The target is the Xcc1710-like domain-containing protein from Burkholderiaceae.

Target sequence: MKLHQESLQANNAVTAYGPDYVDINKERFTHSVVVQPTGPVQAWPVNSFTALQPEHFAALLDGTPEVVIFGSGQRLRFPHPRLTSALTSVRIGVETMDFQAACRTYNILMAEGRKVTAVLLIENETSA

Starting minibinder sequence: MSEEDKKKLREKVEEIRKEMKKPYRAFIGIYLANPGEGPELKERLKSIFENIFFDLDEMEEILQ

The two are predicted to dock like this:
């Protein structure tokens, strides 16, 4: 049985996605984002997998997540362990998924009340 | 190795990547659902899956 609760209506939810966008609460983002259950959707300043640097993941510590879901884009690609070490050294799990799985998993964990952060990579923006 | 041979091998590596996504998606669902159950086994399997994808990435780089 699926239940709608007021906390779910107030939380950030992925409502749609495609190859070059994600909609959070019906608002469209065409760049990489950091999404948490509460608070504003933040821009993530990375637009390609090969441009990933350790500081991009280290910035996610500010949200104090229990788990980070990394959506690697259209292809399932894992970040090198050096990139995520700031998170894993304090026992914050980084779970890598392709974009569709990341969006679905974020919504599930968020709806369960878990302290989850989704960082969703969007590459190859041709409108830029 | 010829450019034709590299292309054929890159295509096979991509096929493997696509097929490995299926068991990984099933695993990660199990891994996240019960975080306190069998943590040693789950962490070992997670590491194995991650290394498989790292090795596929490395093969693709070598075959460029």
């Amino acid at each position: 049985m699926k239940l709608h609760q007021e906390s779910l209506q107030a939380n950030n939810a992925v409502t749609a996605y495609g190859p070059d966008y994600v909609d959070i609460n019906k608002e469209r983002f065409t760049h990489s984002v950091v999404v948490q259950p509460t608070g504003p959707v933040q821009a993530w300043p990375v637009n390609s997998f090969t441009a990933l640097q350790p500081e991009h993941f280290a910035a996610l510590l500010d949200g104090t997540p229990e788990v980070v879901i990394f959506g690697s884009g259209q292809r399932l690609r894992f970040p090198h362990p050096r990139l995520t070490s700031a998170l894993t050294s304090v026992r914050i799990g980084v779970e890598t998924m392709d974009f569709q799985a990341a969006c679905r998993t974020y919504n599930i964990l968020m709806a369960e009340g878990r302290k989850v952060t989704a960082v969703l990579l969007i590459e190859n923006e041709t409108s830029a | 190795m010829s450019e034709e041979d590299k292309k054929k091998l890159r295509e096979k590596v991509e096929e493997i990547r696509k097929e490995m996504k299926k068991p990984y998606r099933a695993f990660i669902g199990i891994y996240l659902a019960n975080p306190g159950e069998g943590p040693e086994l789950k962490e070992r399997l997670k590491s194995i899956f991650e290394n498989i994808f790292f090795d596929l990435d490395e093969m693709e780089e070598i075959l460029q």

All structures and outcomes described here are computed predictions, and none has been measured in an experiment.

For this binder, F53K is predicted to hinder binding. In the starting design, our initial baseline, F53 on the binder's second helix rests against the target's loop residues L76 and F78. With lysine there, the candidate has no reliable bound pose, probably because a charged side chain suits this hydrophobic patch poorly. F53 stays.

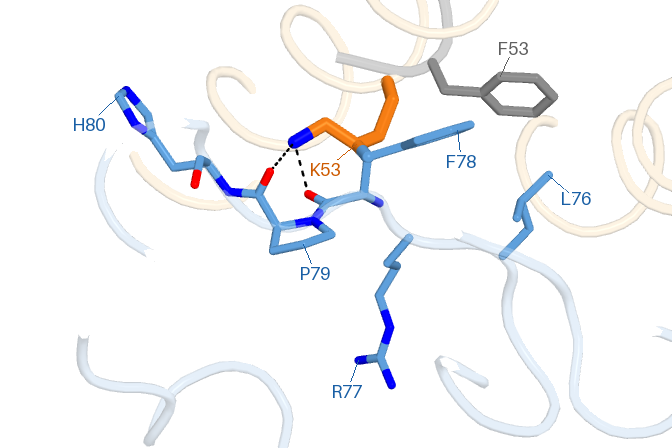
F53K near target L76, F78 and P79, with the old side chain in gray, the new one in orange and target residues in blue. The close-ups each come from a single predicted structure, whose polar contacts are dashed; the text follows the consensus of the predictions, so the two can differ.

Let's talk about R25Y. It is predicted to help binding greatly. Arginine on the binder's first helix forms a salt bridge with target D98. Tyrosine instead hydrogen-bonds to that residue's side chain and backbone while lying against target M97 and A101. This blend of polar and nonpolar contact seems to outweigh the lost charge pair, even though binder I28 loosens from target E95. The candidate becomes the baseline.

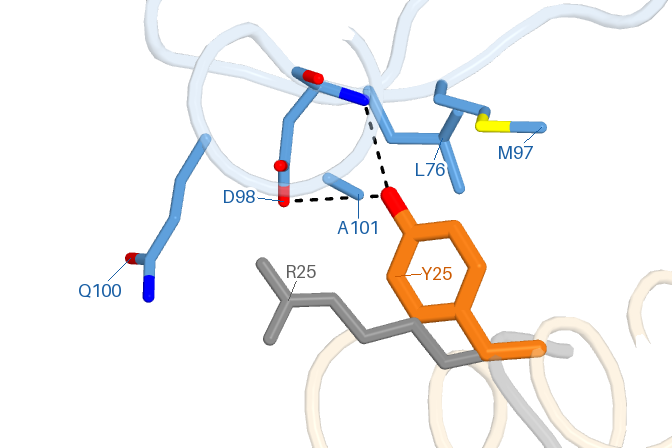
R25Y beside target M97, D98 and A101.

The F53Y/D57P variant shows greatly reduced predicted binding. In the baseline's second helix, F53 covers target L76 and F78, and D57 pairs with target R75. Tyrosine adds a hydroxyl at a nonpolar contact, while proline removes the charge and may distort the helix. Either could explain why the binder cannot be placed with confidence, and neither is kept.

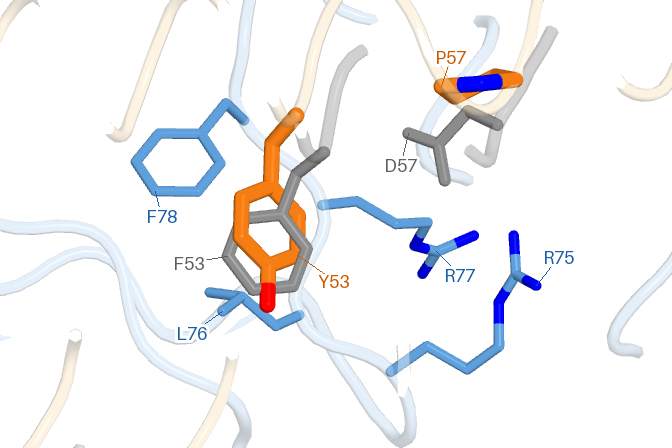
F53Y/D57P with target R75, L76 and F78.

For this binder, K21S/E50W is expected to hinder binding. Binder K21 contacts target L76 and pairs with D98, whereas serine only grazes L76. Tryptophan keeps binder E50's contact with target F78, reaches P81 and hydrogen-bonds to the P79 backbone, but binder F54 loses its hold on F78. The new contacts apparently do not repay the losses, so the baseline stands.

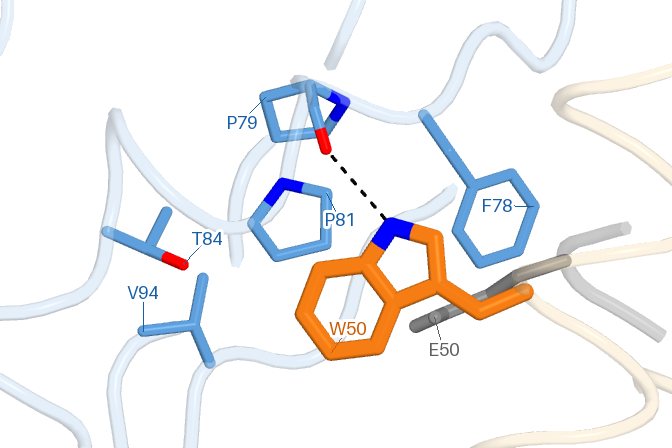
E50W beside target F78, P79 and P81.

Let's talk about K21I/Y31V. The pair helps predicted binding. Both replacements lie on the binder's first helix. Isoleucine gives up lysine's contacts with target L76 and D98, and valine brushes target E95, where tyrosine has no lasting contact in the baseline. These contacts do not explain the gain, and neither replacement can be credited alone. Both enter the baseline.

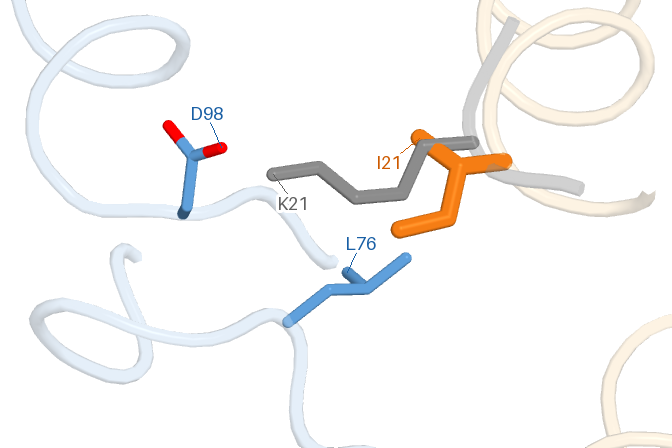
K21I near target L76 and D98.

The R17L/F53I variant shows much weaker predicted binding and has no dependable pose. Leucine removes a positive charge from the binder's first helix near target R75, which might look helpful. Isoleucine, however, takes away the aromatic ring that meets target L76 and F78. The lost ring is a plausible cause, though R17L may contribute, and both replacements are dropped.

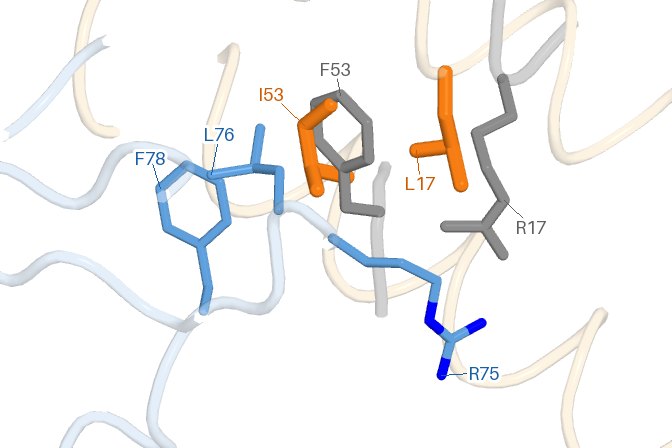
R17L/F53I with target R75, L76 and F78.

For this binder, R17Q/E50V is predicted to hinder binding severely. Glutamine removes the like charge near target R75, and valine shortens the side chain resting on target F78. The bound arrangement becomes uncertain even with binder F53 intact. R17 may be more useful than its charge suggests, or valine may suit the second helix poorly. The baseline is unchanged.

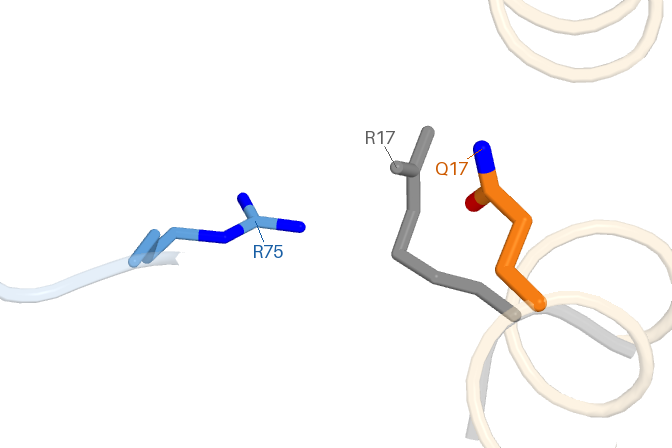
R17Q near target R75, with the variant laid onto the earlier design's pose.

Let's talk about R17M/F54W. It hurts predicted binding badly. In the baseline, binder R17 sits near target R75, and binder F54 lies along the target loop from F78 to P81. The candidate yields no trustworthy pose from which to read new contacts, and it is set aside. Another setback involving R17 casts suspicion on losing the arginine, without isolating it.

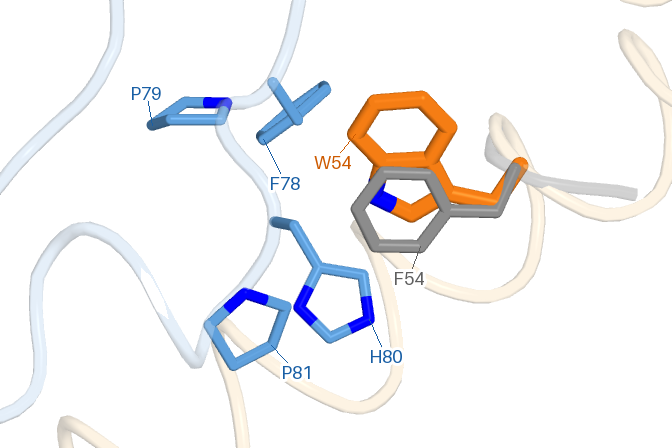
F54W beside target F78 through P81, with the variant laid onto the earlier design's pose.

The F54W/E60F variant shows improved predicted binding. Tryptophan touches less of the target loop than phenylalanine does, but keeps F78 and P81 and donates a hydrogen bond to the F78 backbone. Binder position 60 makes no stable contact before or after. Elsewhere, binder R17 gains a hydrogen bond to the target's L76 backbone, and binder D57 a salt bridge with target R75. Both replacements join the baseline. Since F54W is tolerated here, R17M is the likelier cause of the previous loss.

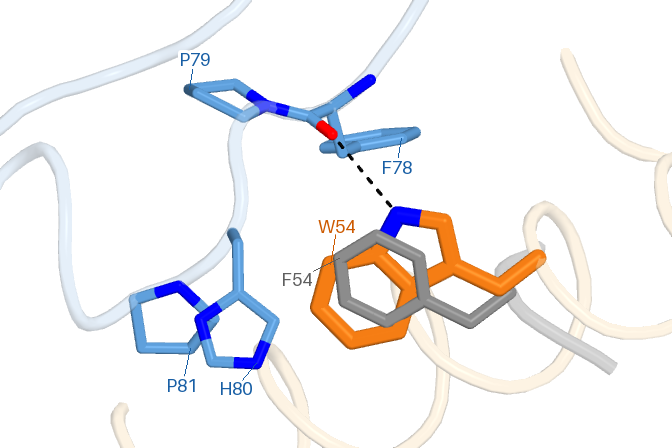
F54W with target F78, P79, H80 and P81.

For this binder, F53H is expected to hinder binding strongly. Histidine still meets target F78 but no longer L76. The effect spreads to the binder's first helix, where E14 loses its salt bridge with target R75, and R17 loses both its packing against R75 and its bond to L76. This single replacement suggests that a smaller, more polar ring cannot keep that loop seated. F53 is retained.

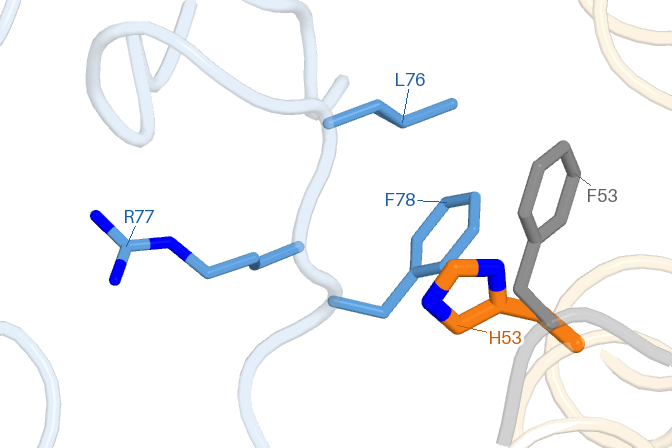
F53H beside target L76, R77 and F78.

Let's talk about Y24F/K46R. It is predicted to hurt binding. At binder position 24, phenylalanine preserves the ring's contacts with target L76 and F78 but lacks the hydroxyl that bonds to the T96 backbone. At binder position 46, arginine preserves the salt bridge with target E95 but loses lysine's bond to the V94 backbone. Conservative replacements can thus cost hydrogen bonds, a likely reason for the decline. Neither is adopted.

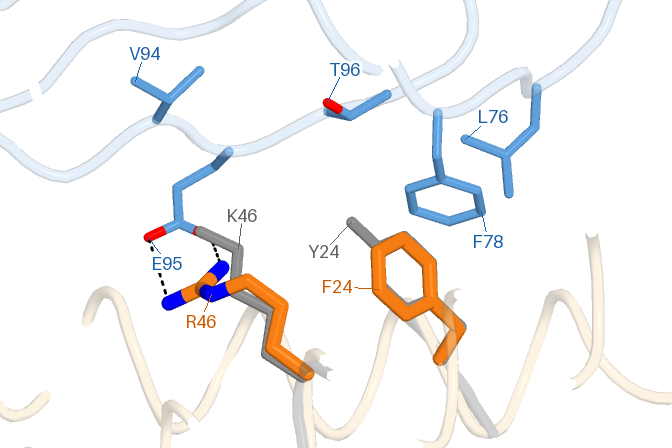
Y24F/K46R with target L76, F78, V94, E95 and T96.

The I21W/D57Y variant shows sharply reduced predicted binding. Binder I21 only skims target L76 in the baseline, while binder D57 pairs with target R75. Tryptophan may crowd the interface, and tyrosine cannot supply the negative charge. With no convincing pose for the candidate, both explanations remain guesses, and the baseline holds.

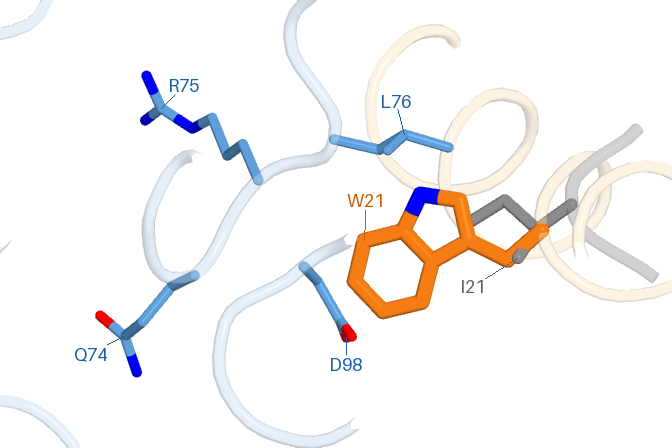
I21W near target Q74, R75, L76 and D98.

For this binder, I28L is predicted to be roughly binding-neutral. Leucine on the first helix sits more fully against the target's strand residues E95 and M97 than isoleucine does, but binder L32 loses contact with target L109. The gain and loss may cancel, and I28 stays.

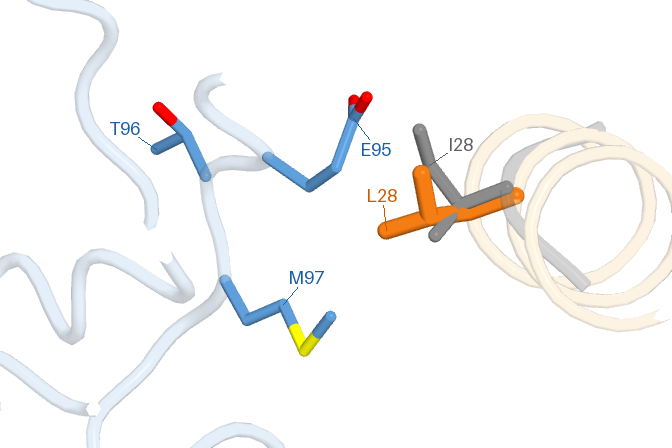
I28L beside target E95, T96 and M97.

Let's talk about I28L/G38D. It leaves predicted binding about the same. Leucine makes the same trade as before, and position 38, in a binder loop, has no persistent target contact as glycine or aspartate. Comparison with I28L alone suggests that G38D matters little. Neither is carried forward.

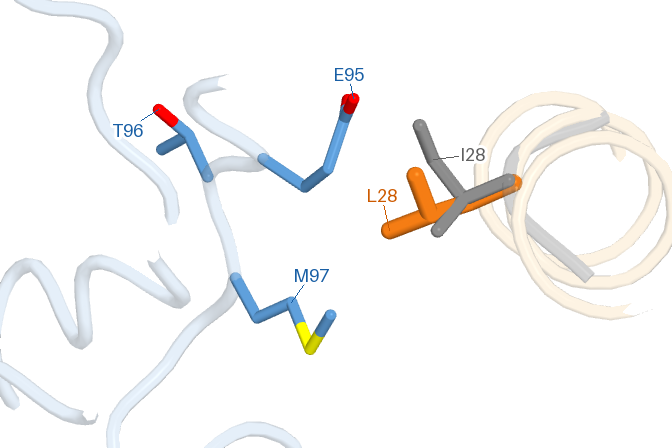
I28L in the I28L/G38D candidate, with target E95, T96 and M97.

The Y24F/L32W variant shows far poorer predicted binding. Phenylalanine again forfeits the hydrogen bond to the target's T96 backbone. Tryptophan, like leucine, touches target L109, but the binder's backbone hydrogen bond from position 32 to target R114 disappears, perhaps because the bulkier side chain shifts the helix. Both candidates containing Y24F fare worse, though neither isolates it. The baseline remains.

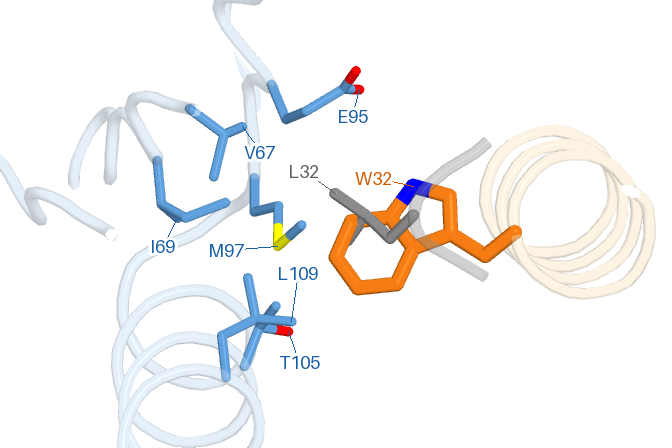
L32W among target V67, I69, T105 and L109.

For this binder, E14D/E50I is expected to be about binding-neutral. The shorter aspartate loses binder E14's salt bridge with target R75. Isoleucine maintains position 50's contact with target F78, and binder I28 settles against target E95. A better nonpolar match might offset the lost bridge, or both effects might be small. The pair is not kept.

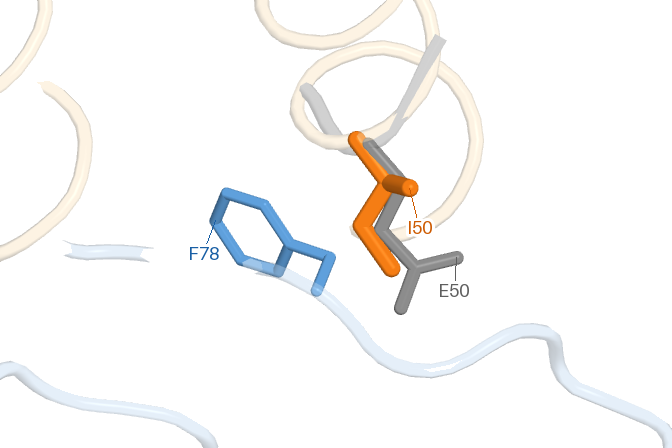
E50I beside target F78.

Let's talk about F53I/D57P. It hurts predicted binding severely and leaves the pose unresolved. The binder gives up both the ring against target L76 and F78 and the carboxylate facing target R75, while proline threatens the second helix. Each replacement has already appeared in another steep loss, but their shares cannot be separated. Both are discarded.

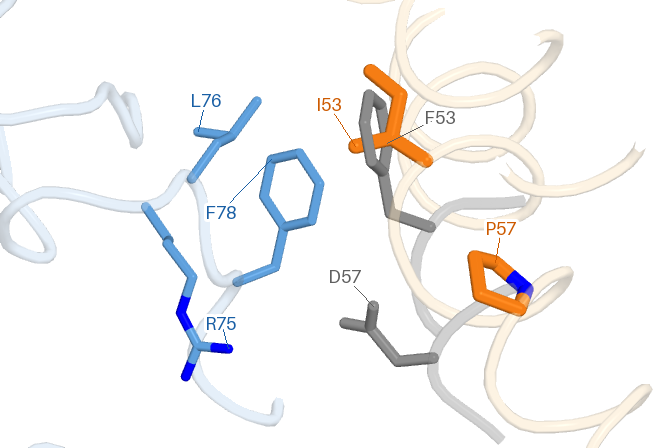
F53I/D57P with target R75, L76 and F78.

The V31E/D57K variant shows reduced predicted binding. Where valine lightly touches target E95, glutamate brings a like charge close. Lysine abandons binder D57's salt bridge with target R75, and binder W54 loses its bond to the target's F78 backbone and its contact with P81. Both new charges appear mismatched to their surroundings, and the baseline is retained.

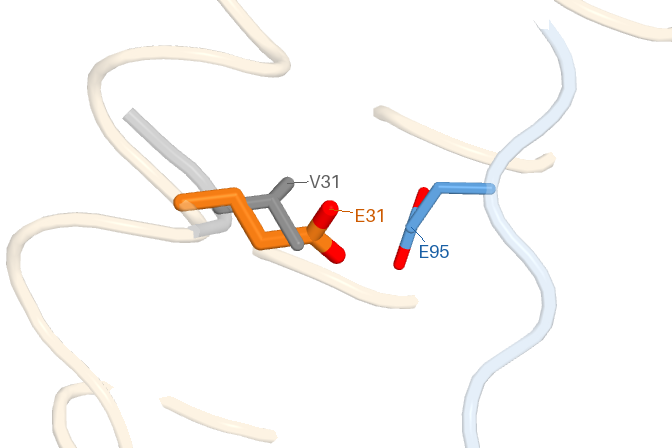
V31E near target E95.

For this binder, I21K/E50L is predicted to help binding. Lysine returns to position 21, exchanging a faint contact with target L76 for the salt bridge with D98. Leucine extends position 50's contact from target F78 to P81 as well, a nonpolar surface that plausibly suits it better than glutamate. The gain comes although binder K46 loses its bond to target V94 and binder W54 no longer packs against target F78. Both replacements are kept, with the credit undivided.

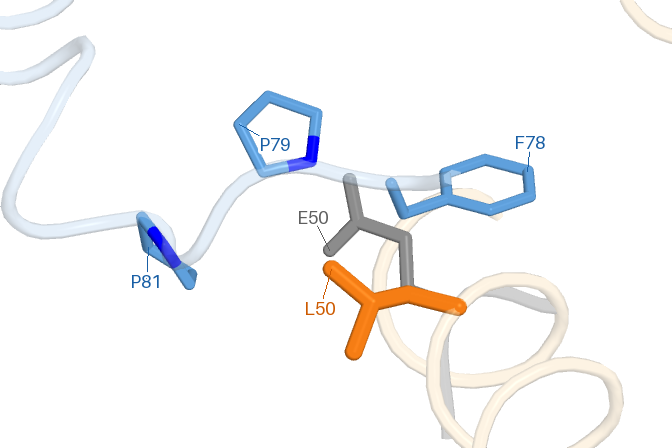
E50L beside target F78, P79 and P81.

The best design overall carries R25Y/Y31V/E50L/F54W/E60F. Its interface is modelled with confidence, and it is predicted to bind far better than the start.

Final sequence: MSEEDKKKLREKVEEIRKEMKKPYYAFIGIVLANPGEGPELKERLKSIFLNIFWDLDEMFEILQ

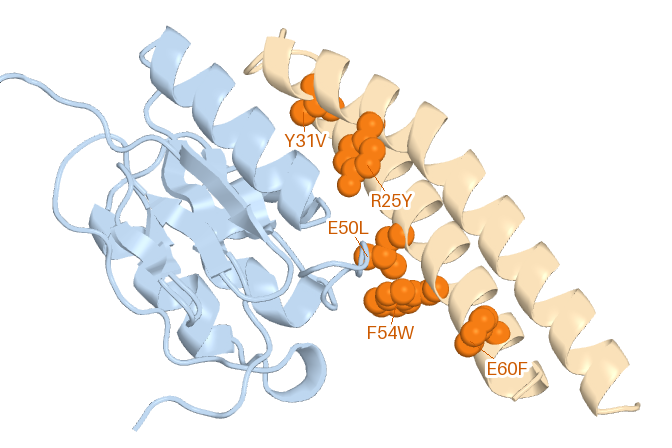
The whole final complex, with the target in pale blue, the binder in pale orange and side chains that differ from the start as orange spheres.

The predictions favor a binder that covers the target's loop from L76 to P81 with hydrophobic side chains. Phenylalanine at binder position 53 is the clearest preference, since every candidate that replaces it fares worse. Beside it, leucine at 50 and tryptophan at 54 fit well, although each enters the design as part of a pair.

They also favor aromatic residues that can hydrogen-bond to the target's backbone. Binder Y25, bonded to target D98 and resting on M97 and A101, gives the only gain traced to a single replacement. Binder Y24 and W54 make similar bonds to target T96 and F78, respectively. Medium-sized aliphatic residues serve farther along the first helix, with I28 against target E95, and L32 against target I69 and L109 while its backbone bonds to R114.

Around this core, the favored charges are mostly complementary: binder E14 and D57 face target R75, binder K21 faces target D98, and binder K46 faces target E95. The bridges from positions 14 and 21 appear negotiable. Binder R17 seems worth keeping despite the like charge of target R75, perhaps for its packing there and its bond to the L76 backbone. Binder V31 and F60 have no clear interface role. The predictions argue against proline or lysine at 57, an acid at 31, extra bulk at 32 and loss of the hydroxyl at 24, though each of these warnings rests on paired replacements.